Q: The target is the regulatory protein RecX from Formimonas warabiya.

Target sequence: MMNDPLKQKNALTYALKLLNLRPRSKEEMKKVLAAHDYPVEEINQVVFSLVQLDYLNDVKFMESWCYYRKQISPRGRWFVKRELHVKGISVQDLEAYFDHFYSLEEEKDCLDRLIHKQATRKMGSGNICAETEKEQHKIFSSLMRKGFDRELIFQALNLLQPK

Starting minibinder: NIFREIFESGDIELARTIFGFFLAPLEDLAEAIEGGSEDDEEDFEEELELFREFLAILAEINPELYREFMEILSQ

In silico complex, binder last:
């Protein structure tokens, strides 16, 4: 009787496939494996093994996610910290590492880039358009939704301060 | 452009990580929009536009990796 190739994937094979695409937190991996109906005992064994092999590492995940949020798809530090907590990063790891991976100075740089990008969306250098109060309010609201510090937004916009 | 810098550097692992990270919030935002969230529609369109830019520049600089990513999306 010929041996057929195994067609069904075990949890480890699937977890490694997911990690080949991108880093994941321990909690995210548990949730994805559970969503694919793997038994909880198999999930726990796989996650434990991947942690031991350093294929799951919440601090490394935090560093990678902060890079994505700082450089690729900017969000303020409050937004990113909450995302990481929801993804299962412990309060202890956030307190120990978050400021190193996403500093206050970096948040200001992200904010300045976003504001510059929105200003540049208007016509080229020959088209000078003063932002209206309505446009400034929309920009402010968008930046607040993205979790940037309110005082930092006020300073960066300069047009919302008294006087 | 950050995407050009990344792709021209040849850091394939970083490009793959960024590709994967785009997919997570796009899926989360799409689900939230089905639940009636209007604020998430704006965020979804912004993230999608950024993802399209990422893919367009990748196609220009590293067509082989672009084809790999497009094959993943077709699944």
């Amino acid at each position: 009787m010929m041996n057929d190739p195994l067609k069904q994937k075990n949890a480890l094979t699937y977890a490694l496939k997911l990690l080949n695409l991108r880093p994941r937190s321990k909690e995210e991996m548990k949730k994805v494996l559970a969503a694919h109906d793997y038994p909880v005992e198999e999930i726990n064994q796989v996650v434990f093994s991947l942690v031991q092999l350093d294929y799951l590492n919440d601090v490394k995940f935090m560093e990678s996610w902060c890079y994505y949020r700082k450089q690729i798809s900017p969000r303020g530090r409050w937004f990113v910290k909450r995302e990481l907590h929801v993804k299962g990063i412990s309060v202890q790891d956030l307190e120990a590492y978050f400021d190193h991976f996403y500093s206050l100075e970096e948040e200001k740089d992200c904010l300045d880039r976003l504001i510059h990008k929105q200003a540049t969306r208007k016509m080229g250098s020959g088209n000078i358009c003063a932002e209206t109060e309505k446009e400034q309010h929309k920009i402010f609201s968008s930046l607040m939704r993205k979790g940037f510090d309110r005082e930092l937004i006020f300073q960066a916009l300069n047009l919302l301060q008294p006087k | 452009n950050i995407f050009r810098e990344i792709f021209e550097s040849g850091d394939i692992e970083l490009a793959r990580t960024i590709f994967g990270f785009f997919l997570a919030p796009l899926e989360d935002l799409a689900e939230a929009i089905e639940g009636g969230s209007e604020d998430d529609e704006e965020d979804f369109e912004e993230e999608l536009e950024l993802f399209r830019e990422f893919l367009a520049i990748l196609a220009e600089i590293n067509p082989e990796l672009y084809r790999e990513f497009m094959e993943i999306l077709s699944q």

A: All structures and binding effects here are computed predictions, not experimental measurements.

Q: The first round mutates the binder with Phe19Asn. Phe19, in helix 2, rests against the target's Leu21. What happens?

A: Predicted binding is unchanged. Asn19 has no lasting contact with the target, so the ring's hydrophobic contact with Leu21 probably contributes little. The starting design remains the running best.

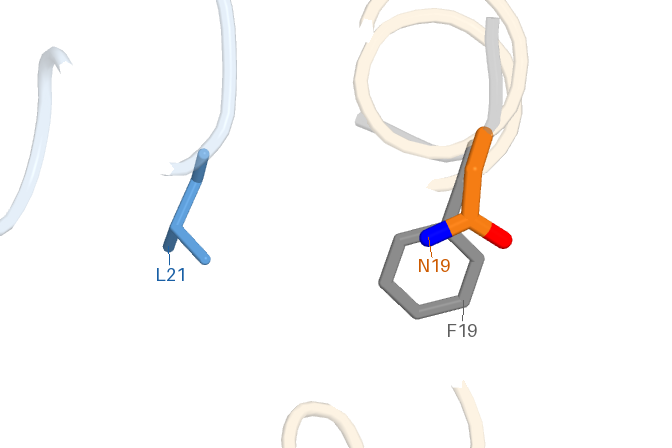
Phe19Asn beside Leu21, with the old side chain in gray, the new one in orange and target residues in blue. These views use one predicted model apiece and draw its polar contacts as dashes; the discussion ignores those that don't recur across predictions.

Q: What about Ile18Met? Ile18, also in helix 2, lies against the target's Ile72.

A: The mutation is predicted to be harmless, but brings no gain and is not kept. Flexible Met18 reaches the target's Tyr67 and Tyr68 as well as Ile72, so a wider reach does not automatically help.

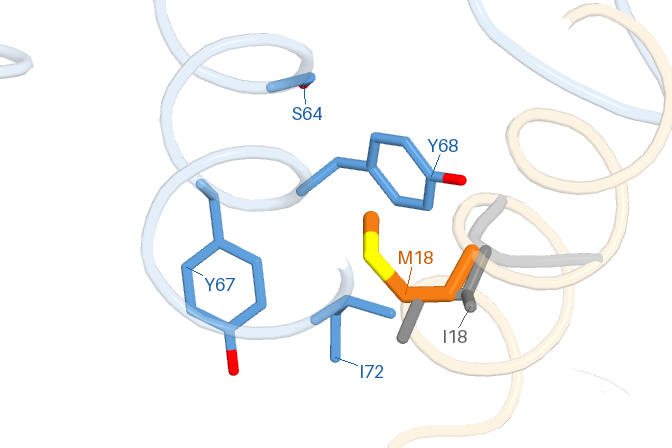
Ile18Met with the target's Ser64, Tyr67, Tyr68 and Ile72.

Q: Next is Leu23Tyr + Glu47Ile. Leu23 grazes the target's Leu21. Glu47, in helix 3, hydrogen-bonds to the target's Tyr68 and Ser73 and forms a salt bridge with Arg75.

A: The modelled interface deteriorates sharply, and the pair is dropped. Tyr23 settles against Leu21, while Ile47 only brushes Ser73. Removing a carboxylate from its polar partners is a plausible cause, though the bulky tyrosine could share the blame.

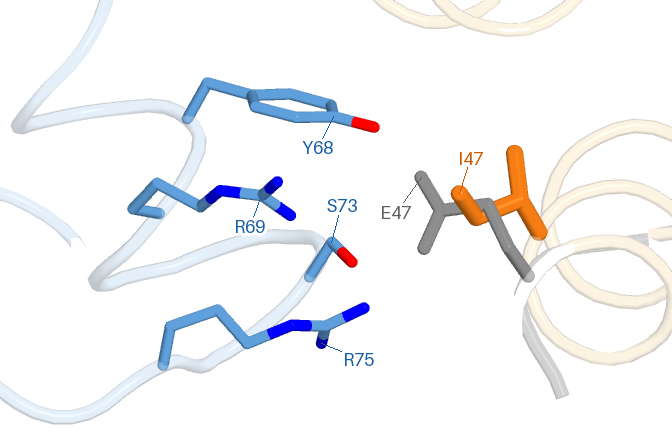
Glu47Ile with the target's Tyr68, Arg69, Ser73 and Arg75.

Q: How does Leu14Ala fare? Leu14, in helix 2, leans on the target's Tyr67.

A: It ranks worse than the running best and is discarded. Ala14 makes no steady contact with the target. Losing the hydrophobic cover on Tyr67 may be the cost, at least in this version of the binder.

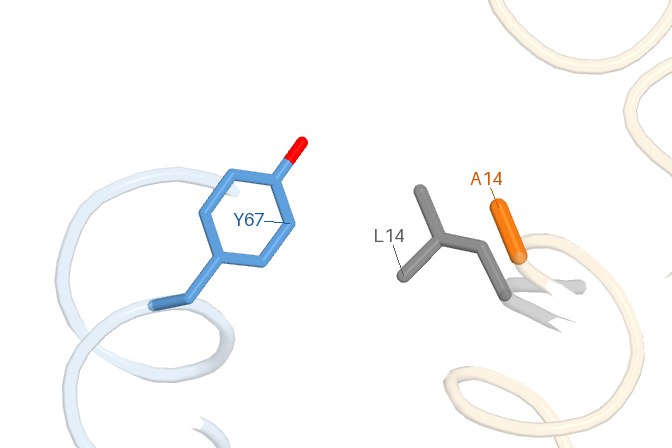
Leu14Ala beside the target's Tyr67.

Q: And Leu50Val? Leu50, in helix 3, sits against the target's Ile72 and Ser73.

A: This design is expected to be a weaker binder, so leucine stays. Val50 just skims Ile72, although the binder's Glu47 gains a salt bridge with the target's Arg69. Valine branches close to the backbone and may fit this helical position poorly.

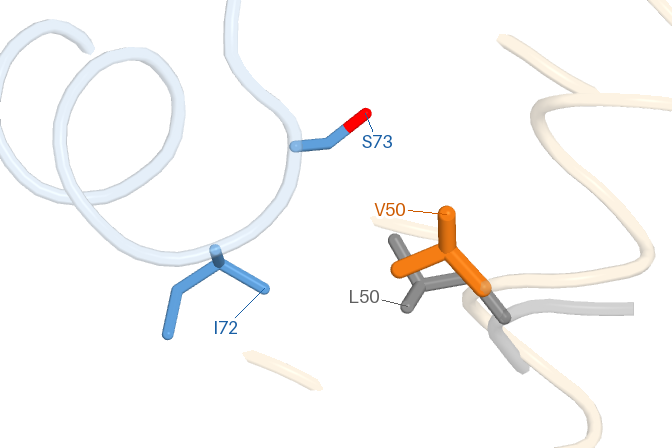
Leu50Val with the target's Ile72 and Ser73.

Q: Thr17, in helix 2, touches the target's Pro23. What does Thr17Ala do?

A: It ranks about the same and is not adopted. Ala17 makes a backbone-to-backbone hydrogen bond with the target's Leu21, while the binder's Phe21 loses contact with the target's Phe61. These shifts may offset each other, or both may be minor.

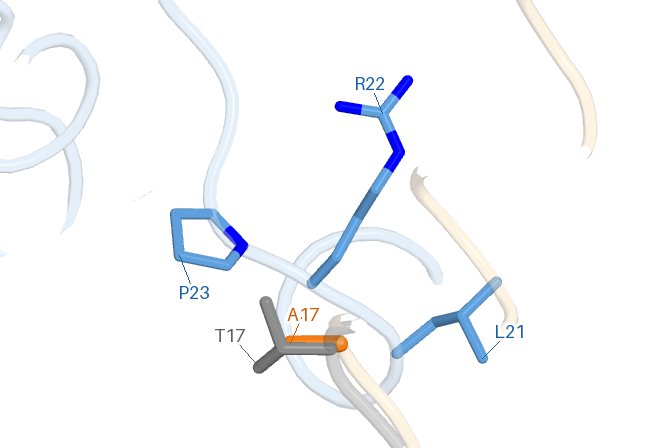
Thr17Ala with the target's Leu21, Arg22 and Pro23.

Q: Ile18Phe returns to the isoleucine that lies against the target's Ile72. What is the result?

A: The mutation is predicted to be harmful and is left behind. Phe18 meets the target's Tyr67, Tyr68 and Ile72, just as methionine does, so the contacts alone do not explain the difference. A large, rigid ring may be harder to accommodate than a flexible chain.

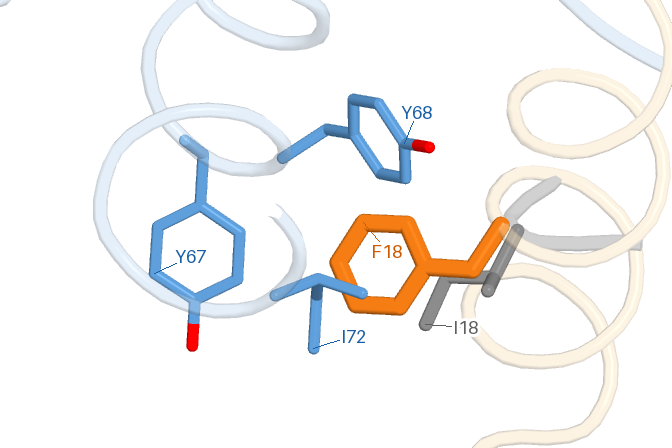
Ile18Phe with the target's Tyr67, Tyr68 and Ile72.

Q: Now Ala24Asp + Glu42Arg. Ala24, in helix 2, lightly touches the target's Arg22, and Glu42, in helix 3, has a salt bridge with the target's Arg145.

A: Predicted binding is improved, and this becomes the running best. Asp24 forms salt bridges with the target's Arg22 and Lys87, despite lying near its negatively charged Glu28. Arg42 gives up the old bridge and puts a positive charge near Arg145. The aspartate's pairings look like the source of the gain, but neither mutation is tested alone.

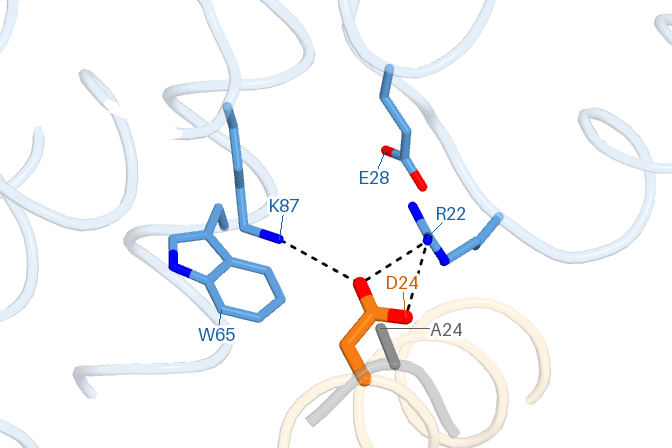
Ala24Asp with the target's Arg22, Glu28, Trp65 and Lys87.

Q: On that design, what does Pro25Val do? Pro25, in helix 2, nestles against the target's Trp65 and Tyr68.

A: The modelled interface improves, so Val25 joins Asp24 and Arg42 in the running best. Valine keeps the same aromatic partners. Elsewhere, the binder's Ile18 gains contact with Tyr68 and Asp24 lies against Arg22, while its Phe21 loses the target's Pro23 and Glu47 loses its bridge to Arg75. Replacing proline restores a backbone NH, which may let the helix settle more favorably while the position stays hydrophobic.

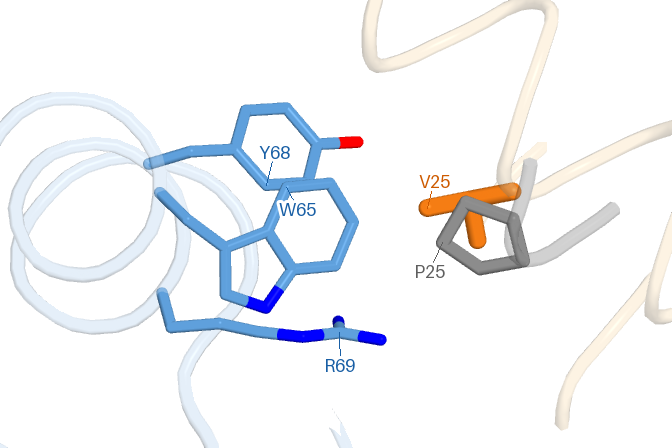
Pro25Val with the target's Trp65, Tyr68 and Arg69.

Q: What about Ile18Gln + Leu23Asn? Ile18 now contacts the target's Tyr68 and Ile72, and Leu23 still grazes its Leu21.

A: Predicted binding holds level, and the running best stands. Gln18 lies against Tyr67 and Ile72, Asn23 has no stable partner, and the binder's Asp43 loses its salt bridge with the target's Lys146. Neither mutated position seems to require a hydrophobic side chain.

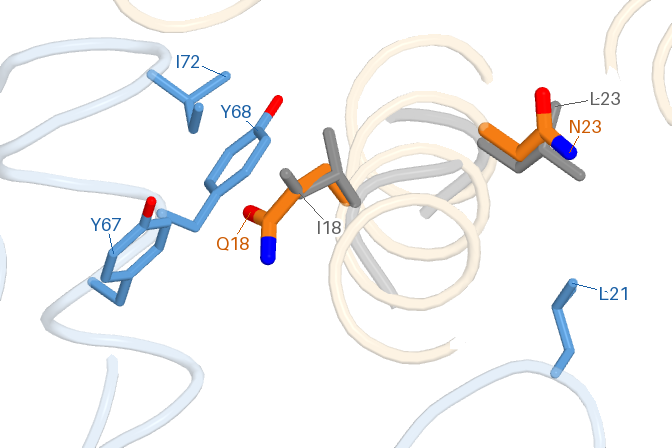
Ile18Gln + Leu23Asn with the target's Leu21, Tyr67, Tyr68 and Ile72.

Q: Glu49Lys reverses a charge in helix 3, where Glu49 forms a salt bridge with the target's Arg121. How does it rank?

A: About level with the running best, which is retained. Lys49 makes no persistent target contact. The bridge seems dispensable, perhaps because water competes well for such charged groups.

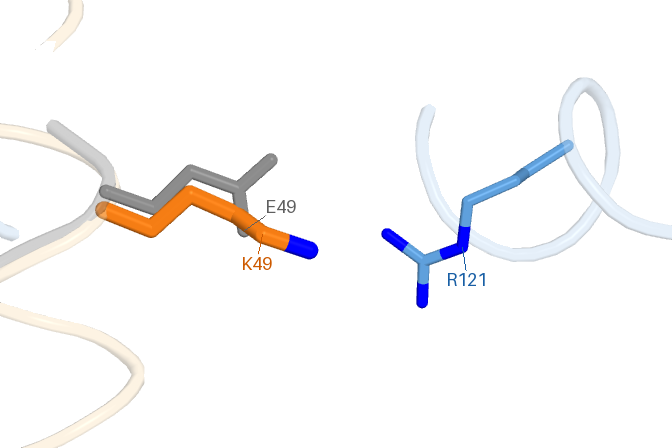
Glu49Lys beside the target's Arg121.

Q: Next comes Leu14Ala + Ile18Ala. Leu14 leans on the target's Tyr67, and Ile18 on its Tyr68 and Ile72.

A: Together they are predicted to be harmless, though they are not carried forward. Ala14 loses Tyr67, Ala18 only skims its partners, and the binder's Ile2 shifts from the target's Ile72 to Gln71. The contacts do not explain why Leu14Ala is tolerated now. Either Ala18 or the mutations already adopted could make the difference.

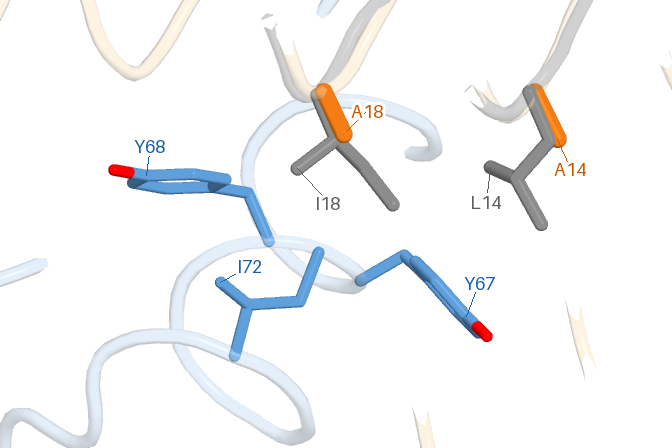
Leu14Ala + Ile18Ala with the target's Tyr67, Tyr68 and Ile72.

Q: Glu46Asp + Glu47Asp shortens neighboring acids in helix 3. Glu46 pairs with the target's Lys146, and Glu47 hydrogen-bonds to its Tyr68 and Ser73.

A: The design ranks much the same, so both glutamates stay. Asp46 pairs with the target's Arg121 instead. Asp47 keeps the Ser73 hydrogen bond, loses the one to Tyr68 and bridges to Arg75. This basic surface apparently offers alternative partners to shorter acids.

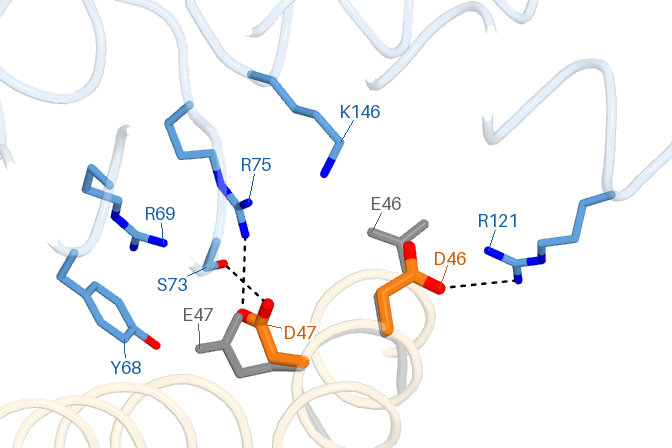
Glu46Asp + Glu47Asp with the target's Tyr68, Arg69, Ser73, Arg75, Arg121 and Lys146.

Q: And Glu46Met + Leu50Ser? Glu46 has its bridge to the target's Lys146, and Leu50 now rests on the target's Ser73.

A: There is no clear change in predicted binding, and the pair is set aside. Met46 finds no regular partner, and Ser50 just brushes the target's Ile72. Since serine is tolerated here, the earlier valine penalty may reflect its shape or that design's context more than a need for bulk.

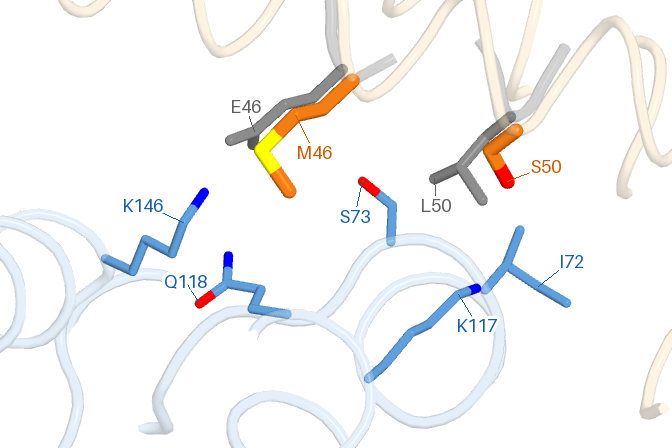
Glu46Met + Leu50Ser with the target's Ile72, Ser73, Lys117, Gln118 and Lys146.

Q: What does Glu46Asp do alone, again replacing the glutamate paired with the target's Lys146?

A: It is expected to bind about as well as the running best, which stays. Asp46 bridges to the target's Arg121, and the binder's Glu49 loses its own bridge to that arginine. The acids seem to trade partners for no net benefit.

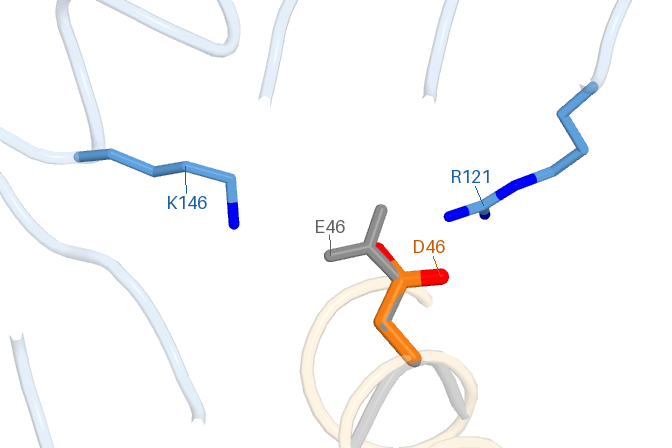
Glu46Asp with the target's Arg121 and Lys146.

Q: What about Glu31Ala? Glu31, in helix 2, has no consistent contact with the target.

A: The modelled interface is neither better nor worse, and the mutation is not kept. Ala31 also stays clear of the target, which probably explains the indifference.

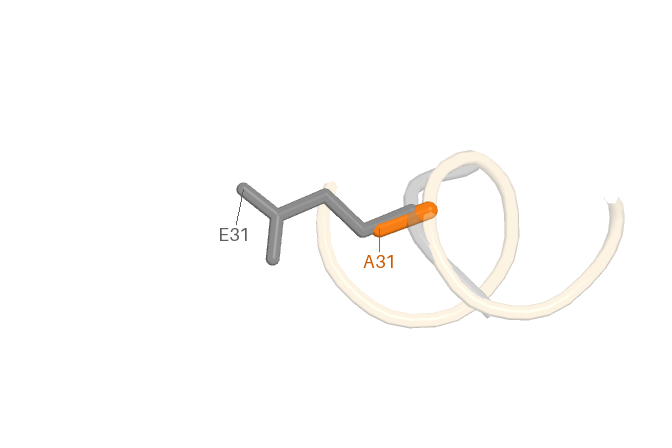
Glu31Ala, with no target residue close enough to be drawn.

Q: Which design is best overall?

A: The one carrying Ala24Asp + Pro25Val + Glu42Arg. It ranks far better than the start, and its interface is predicted with confidence.

Final sequence: NIFREIFESGDIELARTIFGFFLDVLEDLAEAIEGGSEDDERDFEEELELFREFLAILAEINPELYREFMEILSQ

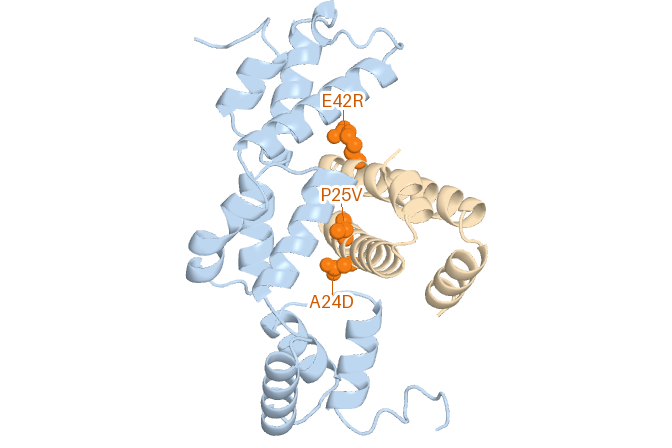
The final complex, with the target in pale blue, the binder in pale orange and the side chains that differ from the start as orange spheres.

Q: What does this target want from a binder?

A: The predictions favor hydrophobic cover on its aromatic patch, flanked by acids. The binder's Phe21 lies against the target's Arg22, Phe61, Ser64, Trp65 and Tyr68. The binder's Phe22 covers Tyr68 and Ile72, and its Ile2 and Phe3 also meet Ile72. None of these is mutated, so their importance is inferred from the structure. At binder position 25, valine is preferred to proline against Trp65 and Tyr68.

The predictions also appear to favor aspartate at binder position 24, facing Arg22 and Lys87, and either acid at 47, near Ser73, though both inferences rest on paired mutations. The binder's Asp39 and Asp43 pair with Arg145 and Lys146 but are untested, and Arg42 has no demonstrated benefit of its own.

Binder positions 17, 19, 31, 46 and 49 tolerate the replacements tried, and 18 accepts methionine or, in combinations, glutamine and alanine. Leucine is the cautious choice at 14 and 50, where the penalties may depend on context. The predictions argue against phenylalanine at 18, valine at 50 and, most strongly, Leu23Tyr + Glu47Ile.